A nanobody against a DUF4262 domain-containing protein

The starting design was a nanobody that sat with its CDR1 and CDR2 against loops and an adjoining helix of the target, a DUF4262 domain-containing protein from Sphingomonadales.

Target sequence: MSDTETNTDAPLPGPDPQMAKAIVDHVAEHGCAVVNVPDPGVPDRSFSFSVGFEANVGQPEVLVYGLDKDLAQSIINEVFRQCRDENLELGDGQKINNLIDGYECMARMIDDPRARLTHFGLAAWYLREEQGKVLKRACQIAWPDPETRVYPWEKGCGEDIVEWQIGLYPRGGPK

Starting nanobody: QVQLQESGGGLVQAGGSLRLSCAASGNNLRNKITGWYRQAPGKEREFVAAIVGTNLISYADSVKGRFTISRDNAKNTVYLQMNSLKPEDTAVYYCASGEEKYWGQGTQVTVSS

This is the structural model for those sequences.
């Protein structure tokens, strides 16, 4: 059940019509779309997020922070394939292999509804248009420090890695 | 299968510079973690630097500020620029890609005092 007063303040509604068509067409053809959002004021940092996971494979939408857009797109597309073809279920602490050769990743749930709305606006718009549902689940695919191979919430992760990979998930490890 | 070829090693005086190259054939390095490791005689192989994608780079503390890793995707090559070399940097340097599954044959770096 949505809070219509909070959720209907529409000064920033869905995408312009050309972007809307492109997303809908791409999701229809491929099962999901990937959107890259540069971080304003921080050169070379961006995040990428999915559109279509909830609608087409019944899993939370996914986000990757801090990796270049081409790699992030490859990661998100492979997570989608694993959900579709290998019954991957995305939950807090779920380890995911084969996203980057030589590198394990982990799903972390984004529990803050404001963080979900701020970062997944197009995905929320898409789910409402396709199924009349409010987006309530999203996760971030966390990647470990390349040297120490520990995650941002673990002892030993470099401070530069923690600062670069903005965590939208709760502080501390998965539950 | 990936074939990795290191080059650029040699003998250099302390304070000098060398640039190592790791050229890959067969497979694209873009979607792989690629790194440099080194092994001095009688010691375990140790991490030097790694690059993931185009913008994620990590260095061992012992080389920060002196070494720079980079990638040229058009040449499918990863580089290690080594400046302010010290005798302690003497080792065989190896390039590795993936889960350290693909290694080059190594290139000797010798830093004289």
């Amino acid at each position: 059940m949505s809070d219509t007063e909070t959720n209907t303040d529409a000064p920033l509604p869905g995408p312009d019509p050309q972007m809307a068509k492109a997303i809908v067409d791409h999701v229809a053809e491929h099962g999901c779309a990937v959107v890259n959002v540069p971080d304003p004021g921080v050169p070379d940092r961006s995040f990428s997020f999915s559109v279509g996971f909830e609608a087409n494979v019944g899993q939370p939408e996914v986000l990757v922070y801090g990796l270049d857009k081409d790699l992030a797109q490859s990661i998100i597309n492979e997570v989608f394939r694993q959900c579709r073809d290998e019954n991957l279920e995305l939950g807090d602490g779920q380890k995911i292999n084969n996203l980057i050769d030589g590198y394990e990743c982990m799903a972390r749930m984004i529990d803050d509804p404001r963080a979900r709305l701020t970062h997944f606006g197009l995905a929320a718009w898409y789910l409402r248009e396709e199924q009349g549902k409010v987006l309530k689940r999203a996760c971030q695919i966390a990647w470990p420090d390349p040297e120490t191979r520990v995650y941002p919430w673990e002892k030993g992760c470099g401070e530069d890695i923690v600062e670069w990979q903005i965590g939208l998930y709760p502080r501390g490890g998965p539950k | 299968q990936v074939q990795l070829q290191e080059s650029g090693g040699g003998l250099v005086q302390a304070g000098g510079s060398l640039r190592l190259s790791c050229a890959a054939s067969g497979n694209n390095l873009r979607n792989k973690i690629t790194g440099w490791y080194r092994q001095a005689p009688g010691k375990e192989r140790e991490f030097v630097a790694a690059i993931v994608g185009t913008n994620l780079i990590s260095y061992a503390d012992s080389v920060k500020g002196r070494f720079t890793i980079s990638r040229d995707n058009a040449k499918n090559t990863v580089y290690l620029q080594m400046n302010s070399l010290k005798p302690e940097d003497t080792a065989v340097y190896y390039c590795a890609s993936g889960e350290e599954k693909y290694w080059g044959q190594g290139t000797q770096v010798t830093v004289s005092s």

All structures and effects on binding described here were computed, not measured in a laboratory. Numbering is sequential along each chain and follows no antibody scheme.

In the binder's CDR1, Asn31 and Ile33 made backbone hydrogen bonds with target Asp101, while Arg30 and Lys32 formed salt bridges with target Asp70 and Asp101, respectively. In CDR2, Val52 and Leu56 covered a hydrophobic surface formed by target Leu67, Ile100, Trp143 and Pro146. From CDR3, Glu99 rested against target Gly102.

1. Leu56Ile changed a CDR2 residue that lay against target Leu67, Trp143 and Pro146. The variant was predicted to outperform the starting design by a wide margin and became the best design so far. Isoleucine touched the same residues, so the contacts alone did not explain the gain. Its branching closer to the backbone may have suited this hydrophobic patch.

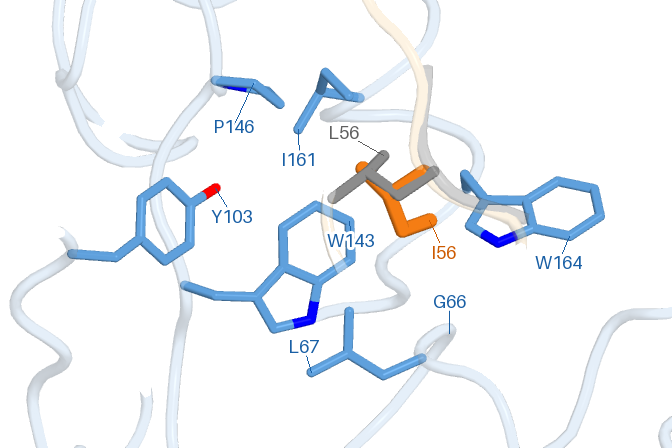
Leu56Ile near target Leu67, Trp143 and Pro146, with the old side chain gray, the new one orange and target residues blue. Only one of the repeated predictions is pictured each time, with dashes for its possible hydrogen bonds; the discussion ignores those that don't recur across predictions.

2. Ile33Val shortened a CDR1 residue that bonded to the backbone of target Asp101 and touched Gly102, Tyr103 and Pro146. In silico it looked like a downgrade, and Ile33 stayed. Valine retained only Tyr103, and binder Asn31 lost its hydrogen bonds to target Ser74 and Asp101. The missing methyl group had probably helped seat the loop.

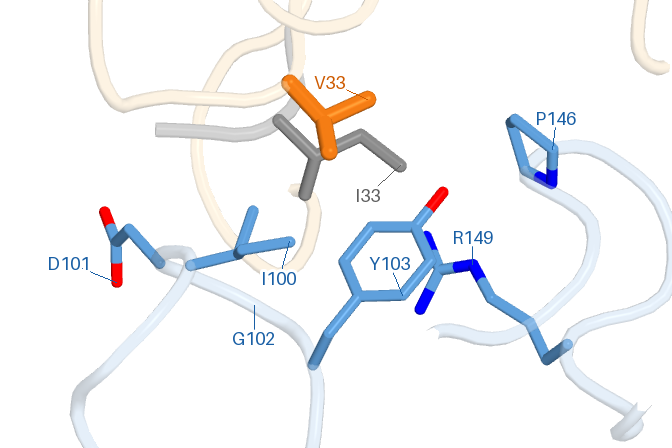
Ile33Val beside target Asp101, Gly102, Tyr103 and Pro146.

3. Arg30Ile replaced a CDR1 arginine that, in the best design so far, no longer held a consistent contact with the target. The change was expected to make binding much weaker and was set aside. Isoleucine only grazed target Leu71. The contacts did not account for so large a loss, though the positive charge may have been useful near this acidic surface.

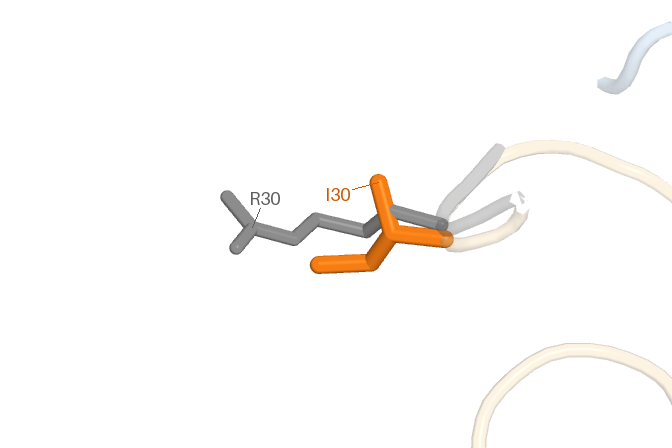
Arg30Ile, with no target residue near enough to be drawn.

4. Arg30Ile was next paired with Val52Leu in CDR2. Arg30 had no stable partner, while Val52 touched target Tyr103 and Pro146. The pair was predicted to outperform the best design so far, and both changes were kept. Ile30 now lay against target Asp70, Leu71 and Ser74, and Leu52 against Leu71 and Ile100. Binder Asn73 gained a hydrogen bond to target Asp70 and binder Glu99 a salt bridge to target Arg149, although Ile33 let go of target Asp101 and Gly102. Leucine may have shifted the fit so that Ile30 could reach the helix, but Val52Leu was never tried alone.

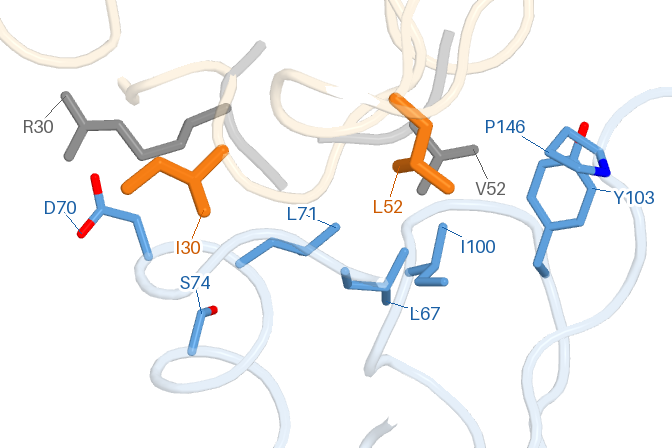
Arg30Ile and Val52Leu with target Asp70, Leu71, Ser74 and Ile100.

5. Gly53Lys put a long, charged side chain on a CDR2 glycine that just brushed target Asp68 and Leu71. Computationally it looked like a severe downgrade and was dropped. The nanobody could no longer be placed reliably on the target. There may have been no room for lysine, or the loop may have needed glycine's backbone freedom.

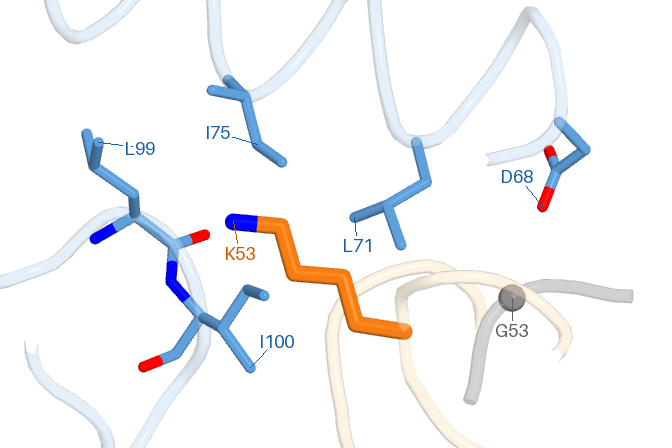
Gly53Lys laid onto the earlier design's pose, near target Asp68, Leu71 and Ile100.

6. Ile33Phe and Leu52Val came together, changing residues that touched target Tyr103 and Pro146, and Leu71 and Ile100, respectively. They were expected to weaken binding greatly, and neither was kept. No dependable binding arrangement emerged. The ring may have crowded the interface, or valine may have left Ile30 unsupported, as suspected in variant 3; the two effects could not be separated.

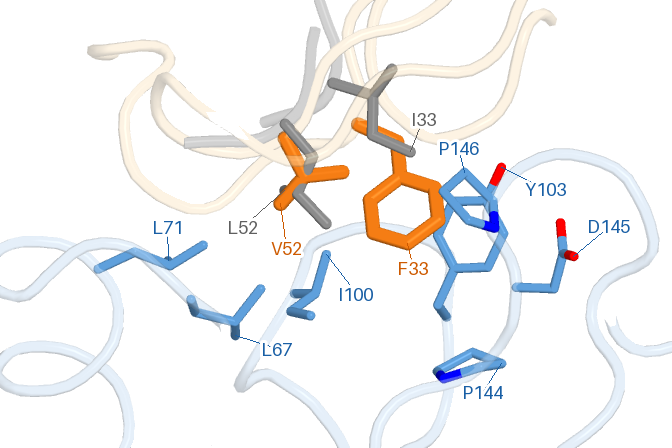
Ile33Phe and Leu52Val among target Leu71, Ile100, Tyr103 and Pro146.

7. Asn55Tyr replaced a CDR2 residue that hydrogen-bonded to the backbone of target Gly66. The variant was predicted to fall far short of the best design so far, so Asn55 remained. Its position on the target was too uncertain to read contacts from. A small amide suits close approach to an exposed backbone, which a bulky ring probably could not reproduce.

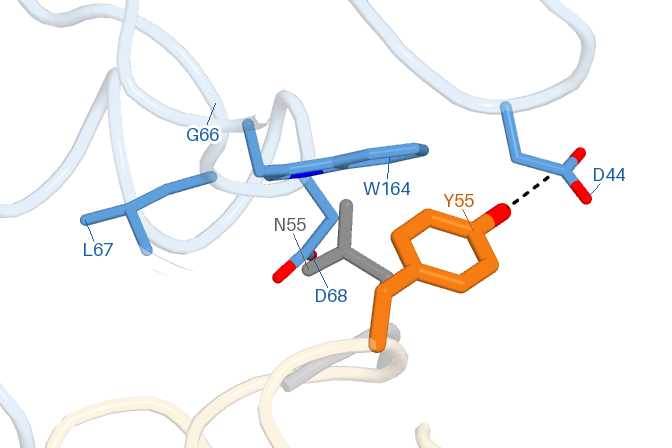
Asn55Tyr near target Asp44, Gly66 and Trp164.

8. Gly98Arg added a long, basic side chain in CDR3, where glycine had only skimmed target Asp101. In silico it looked like an upgrade and was carried forward. Arginine hydrogen-bonded to target Tyr103 and the backbone of Pro146, and formed a salt bridge with Glu147. Binder Asn55 and Ile56 also gained contact with target Trp164, and binder Glu99 with target Asp101. The likely benefit was a positive group reaching polar partners that glycine could not.

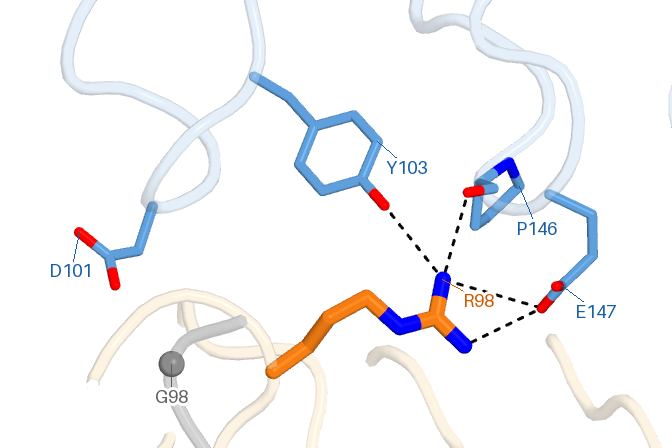
Gly98Arg with target Asp101, Tyr103, Pro146 and Glu147.

9. Glu100Thr removed a CDR3 negative charge that sat close to the like charge of target Asp101. The change was expected to make binding much weaker, and Glu100 was retained. Threonine found no lasting partner, binder Asn55 and Ile56 lost target Trp164, and Ile56 also lost Pro146. The local contacts did not explain this; glutamate perhaps helped hold CDR3 in a shape that supported the wider interface.

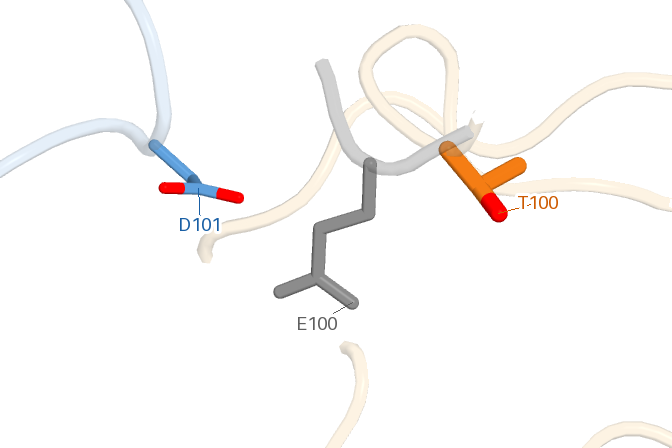
Glu100Thr beside target Asp101.

10. Thr54Ser took a methyl group from a CDR2 residue that leaned on target Asp68 and hydrogen-bonded to it through its own backbone. The variant was predicted to underperform the best design so far by a long way and was discarded. The modelled complex was unreliable. Since serine could offer the same backbone bond, the methyl group probably mattered for packing or loop shape.

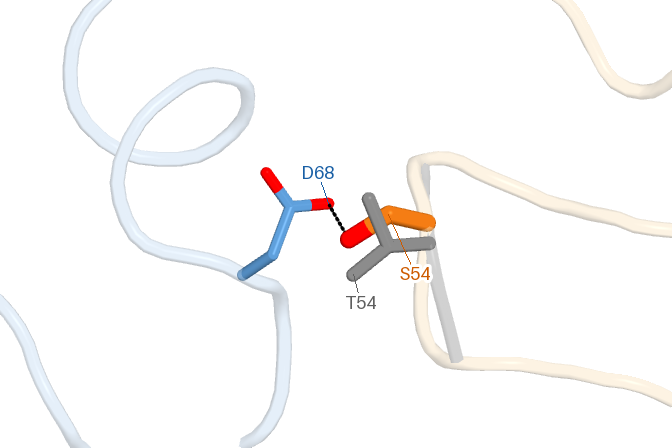
Thr54Ser beside target Asp68.

11. Ile33Val was tried again, now in a design where Ile33 touched target Tyr103 and Pro146. The computed result was once more a downgrade, and isoleucine stayed. Valine kept Tyr103 but lost Pro146, while binder Ile30 lost target Ser74, and binder Asn55 and Ile56 lost target Trp164. In both settings valine seemed too short to span the tyrosine and the proline.

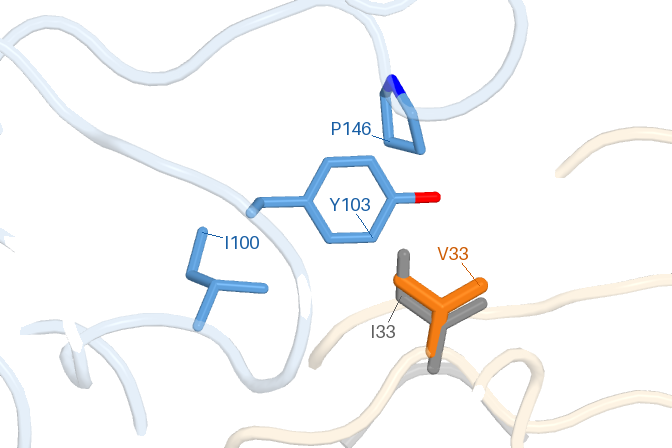
Ile33Val with target Ile100, Tyr103 and Pro146.

12. Glu99Gln neutralized a CDR3 residue that lay against target Asp101 and Gly102 and formed a salt bridge with Arg149. Binding was expected to be far weaker, so the change was not kept. Glutamine touched only Gly102. Binder Ile30 lost target Ser74, and binder Asn55 traded target Trp164 for a hydrogen bond to the Asp44 backbone. With side-chain size nearly unchanged, the lost charge pairing was the likeliest cause.

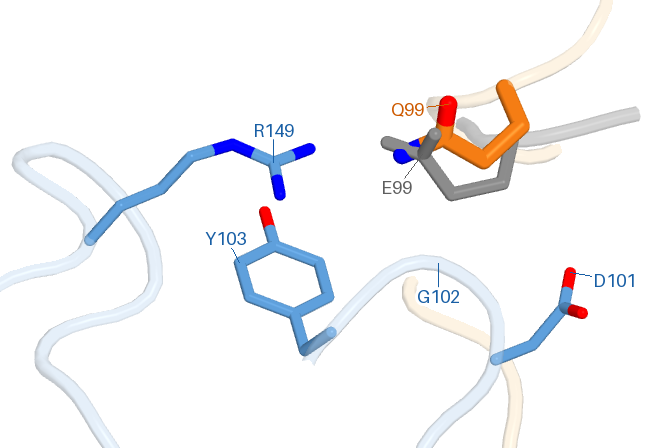
Glu99Gln near target Asp101, Gly102 and Arg149.

13. Ile30Leu was combined with Ile56Pro. Ile30 had touched target Asp70, Leu71 and Ser74, and Ile56 had covered target Leu67, Trp143, Pro146 and Trp164. The variant was predicted to trail the best design so far badly, and both isoleucines stayed. Leu30 lost Ser74, while Pro56 made no persistent contact, although binder Ile57 picked up target Pro146. Withdrawal from the hydrophobic patch seemed the greater cost, but neither change was isolated.

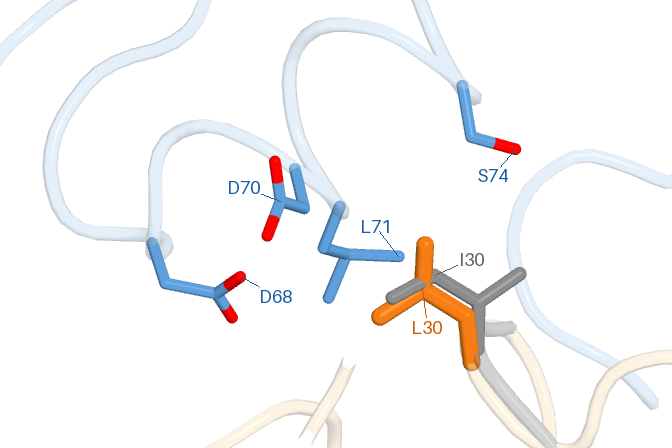
Ile30Leu beside target Asp70, Leu71 and Ser74.

14. Ile56Met and Glu99His changed both the residue on that hydrophobic patch and the partner of target Arg149. In silico the pair looked like a major downgrade and was rejected. No trustworthy placement was found. Flexible methionine may have fitted less snugly, and histidine could not supply a negative charge, but the share of each remained unknown.

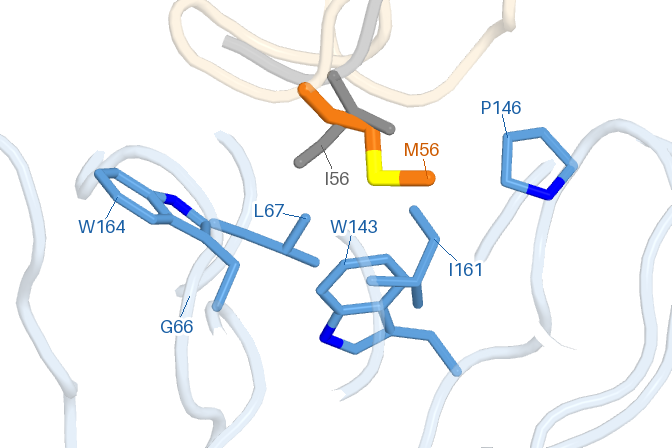
Ile56Met among target Leu67, Trp143, Pro146 and Trp164.

15. Asn31Asp put a negative charge on a CDR1 residue whose backbone bonded to that of target Asp101. The change was expected to weaken binding sharply, and Asn31 was kept. The prediction gave no well-defined complex. Repulsion from Asp101 was a plausible cause, since aspartate has almost the same shape as asparagine.

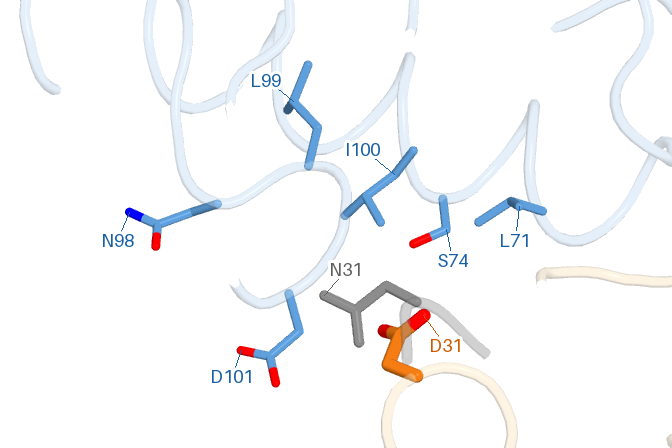
Asn31Asp laid onto the earlier design's pose, near target Ser74, Asn98 and Asp101.

The best design overall was variant 8, carrying Arg30Ile, Val52Leu, Leu56Ile and Gly98Arg. It was predicted to be far better than the start, with a confidently modelled interface.

Final nanobody: QVQLQESGGGLVQAGGSLRLSCAASGNNLINKITGWYRQAPGKEREFVAAILGTNIISYADSVKGRFTISRDNAKNTVYLQMNSLKPEDTAVYYCASREEKYWGQGTQVTVSS

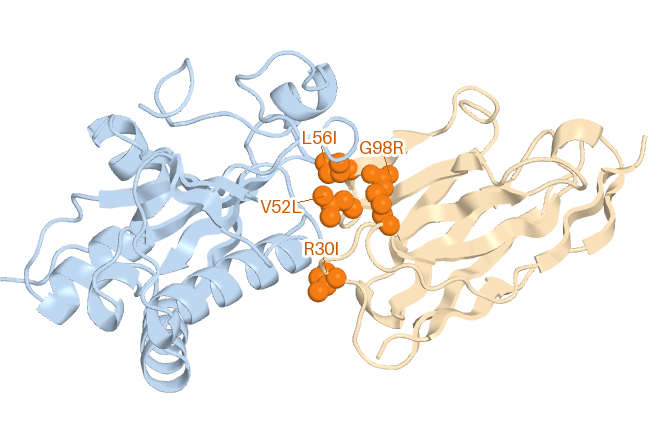
The final complex, with the target pale blue, the binder pale orange and side chains that differ from the start as orange spheres.

Against this target, the predictions favored closely fitted aliphatic side chains: Ile56 on target Leu67, Trp143, Pro146 and Trp164, Ile33 across target Tyr103 and Pro146, and Ile30 with Leu52 around target Leu71. Isoleucine at binder position 30 was favored only alongside Leu52.

Around these, they favored compact polar residues, with Asn31 at the backbone of target Asp101, Thr54 at target Asp68 and Asn55 at the backbone of target Gly66. Complementary charges completed the interface, pairing binder Lys32, Arg98 and Glu99 with target Asp101, Glu147 and Arg149, respectively, though Lys32 was never varied.

In the binder, the predictions argued against shortening Ile33 or Thr54, placing lysine at 53 or tyrosine at 55, and making position 31 acidic. Proline or methionine at 56 and phenylalanine at 33 also fared poorly, but appeared only in paired changes. Both Glu99 and Glu100 were better left in place, even though Glu100 sat beside a like charge on the target.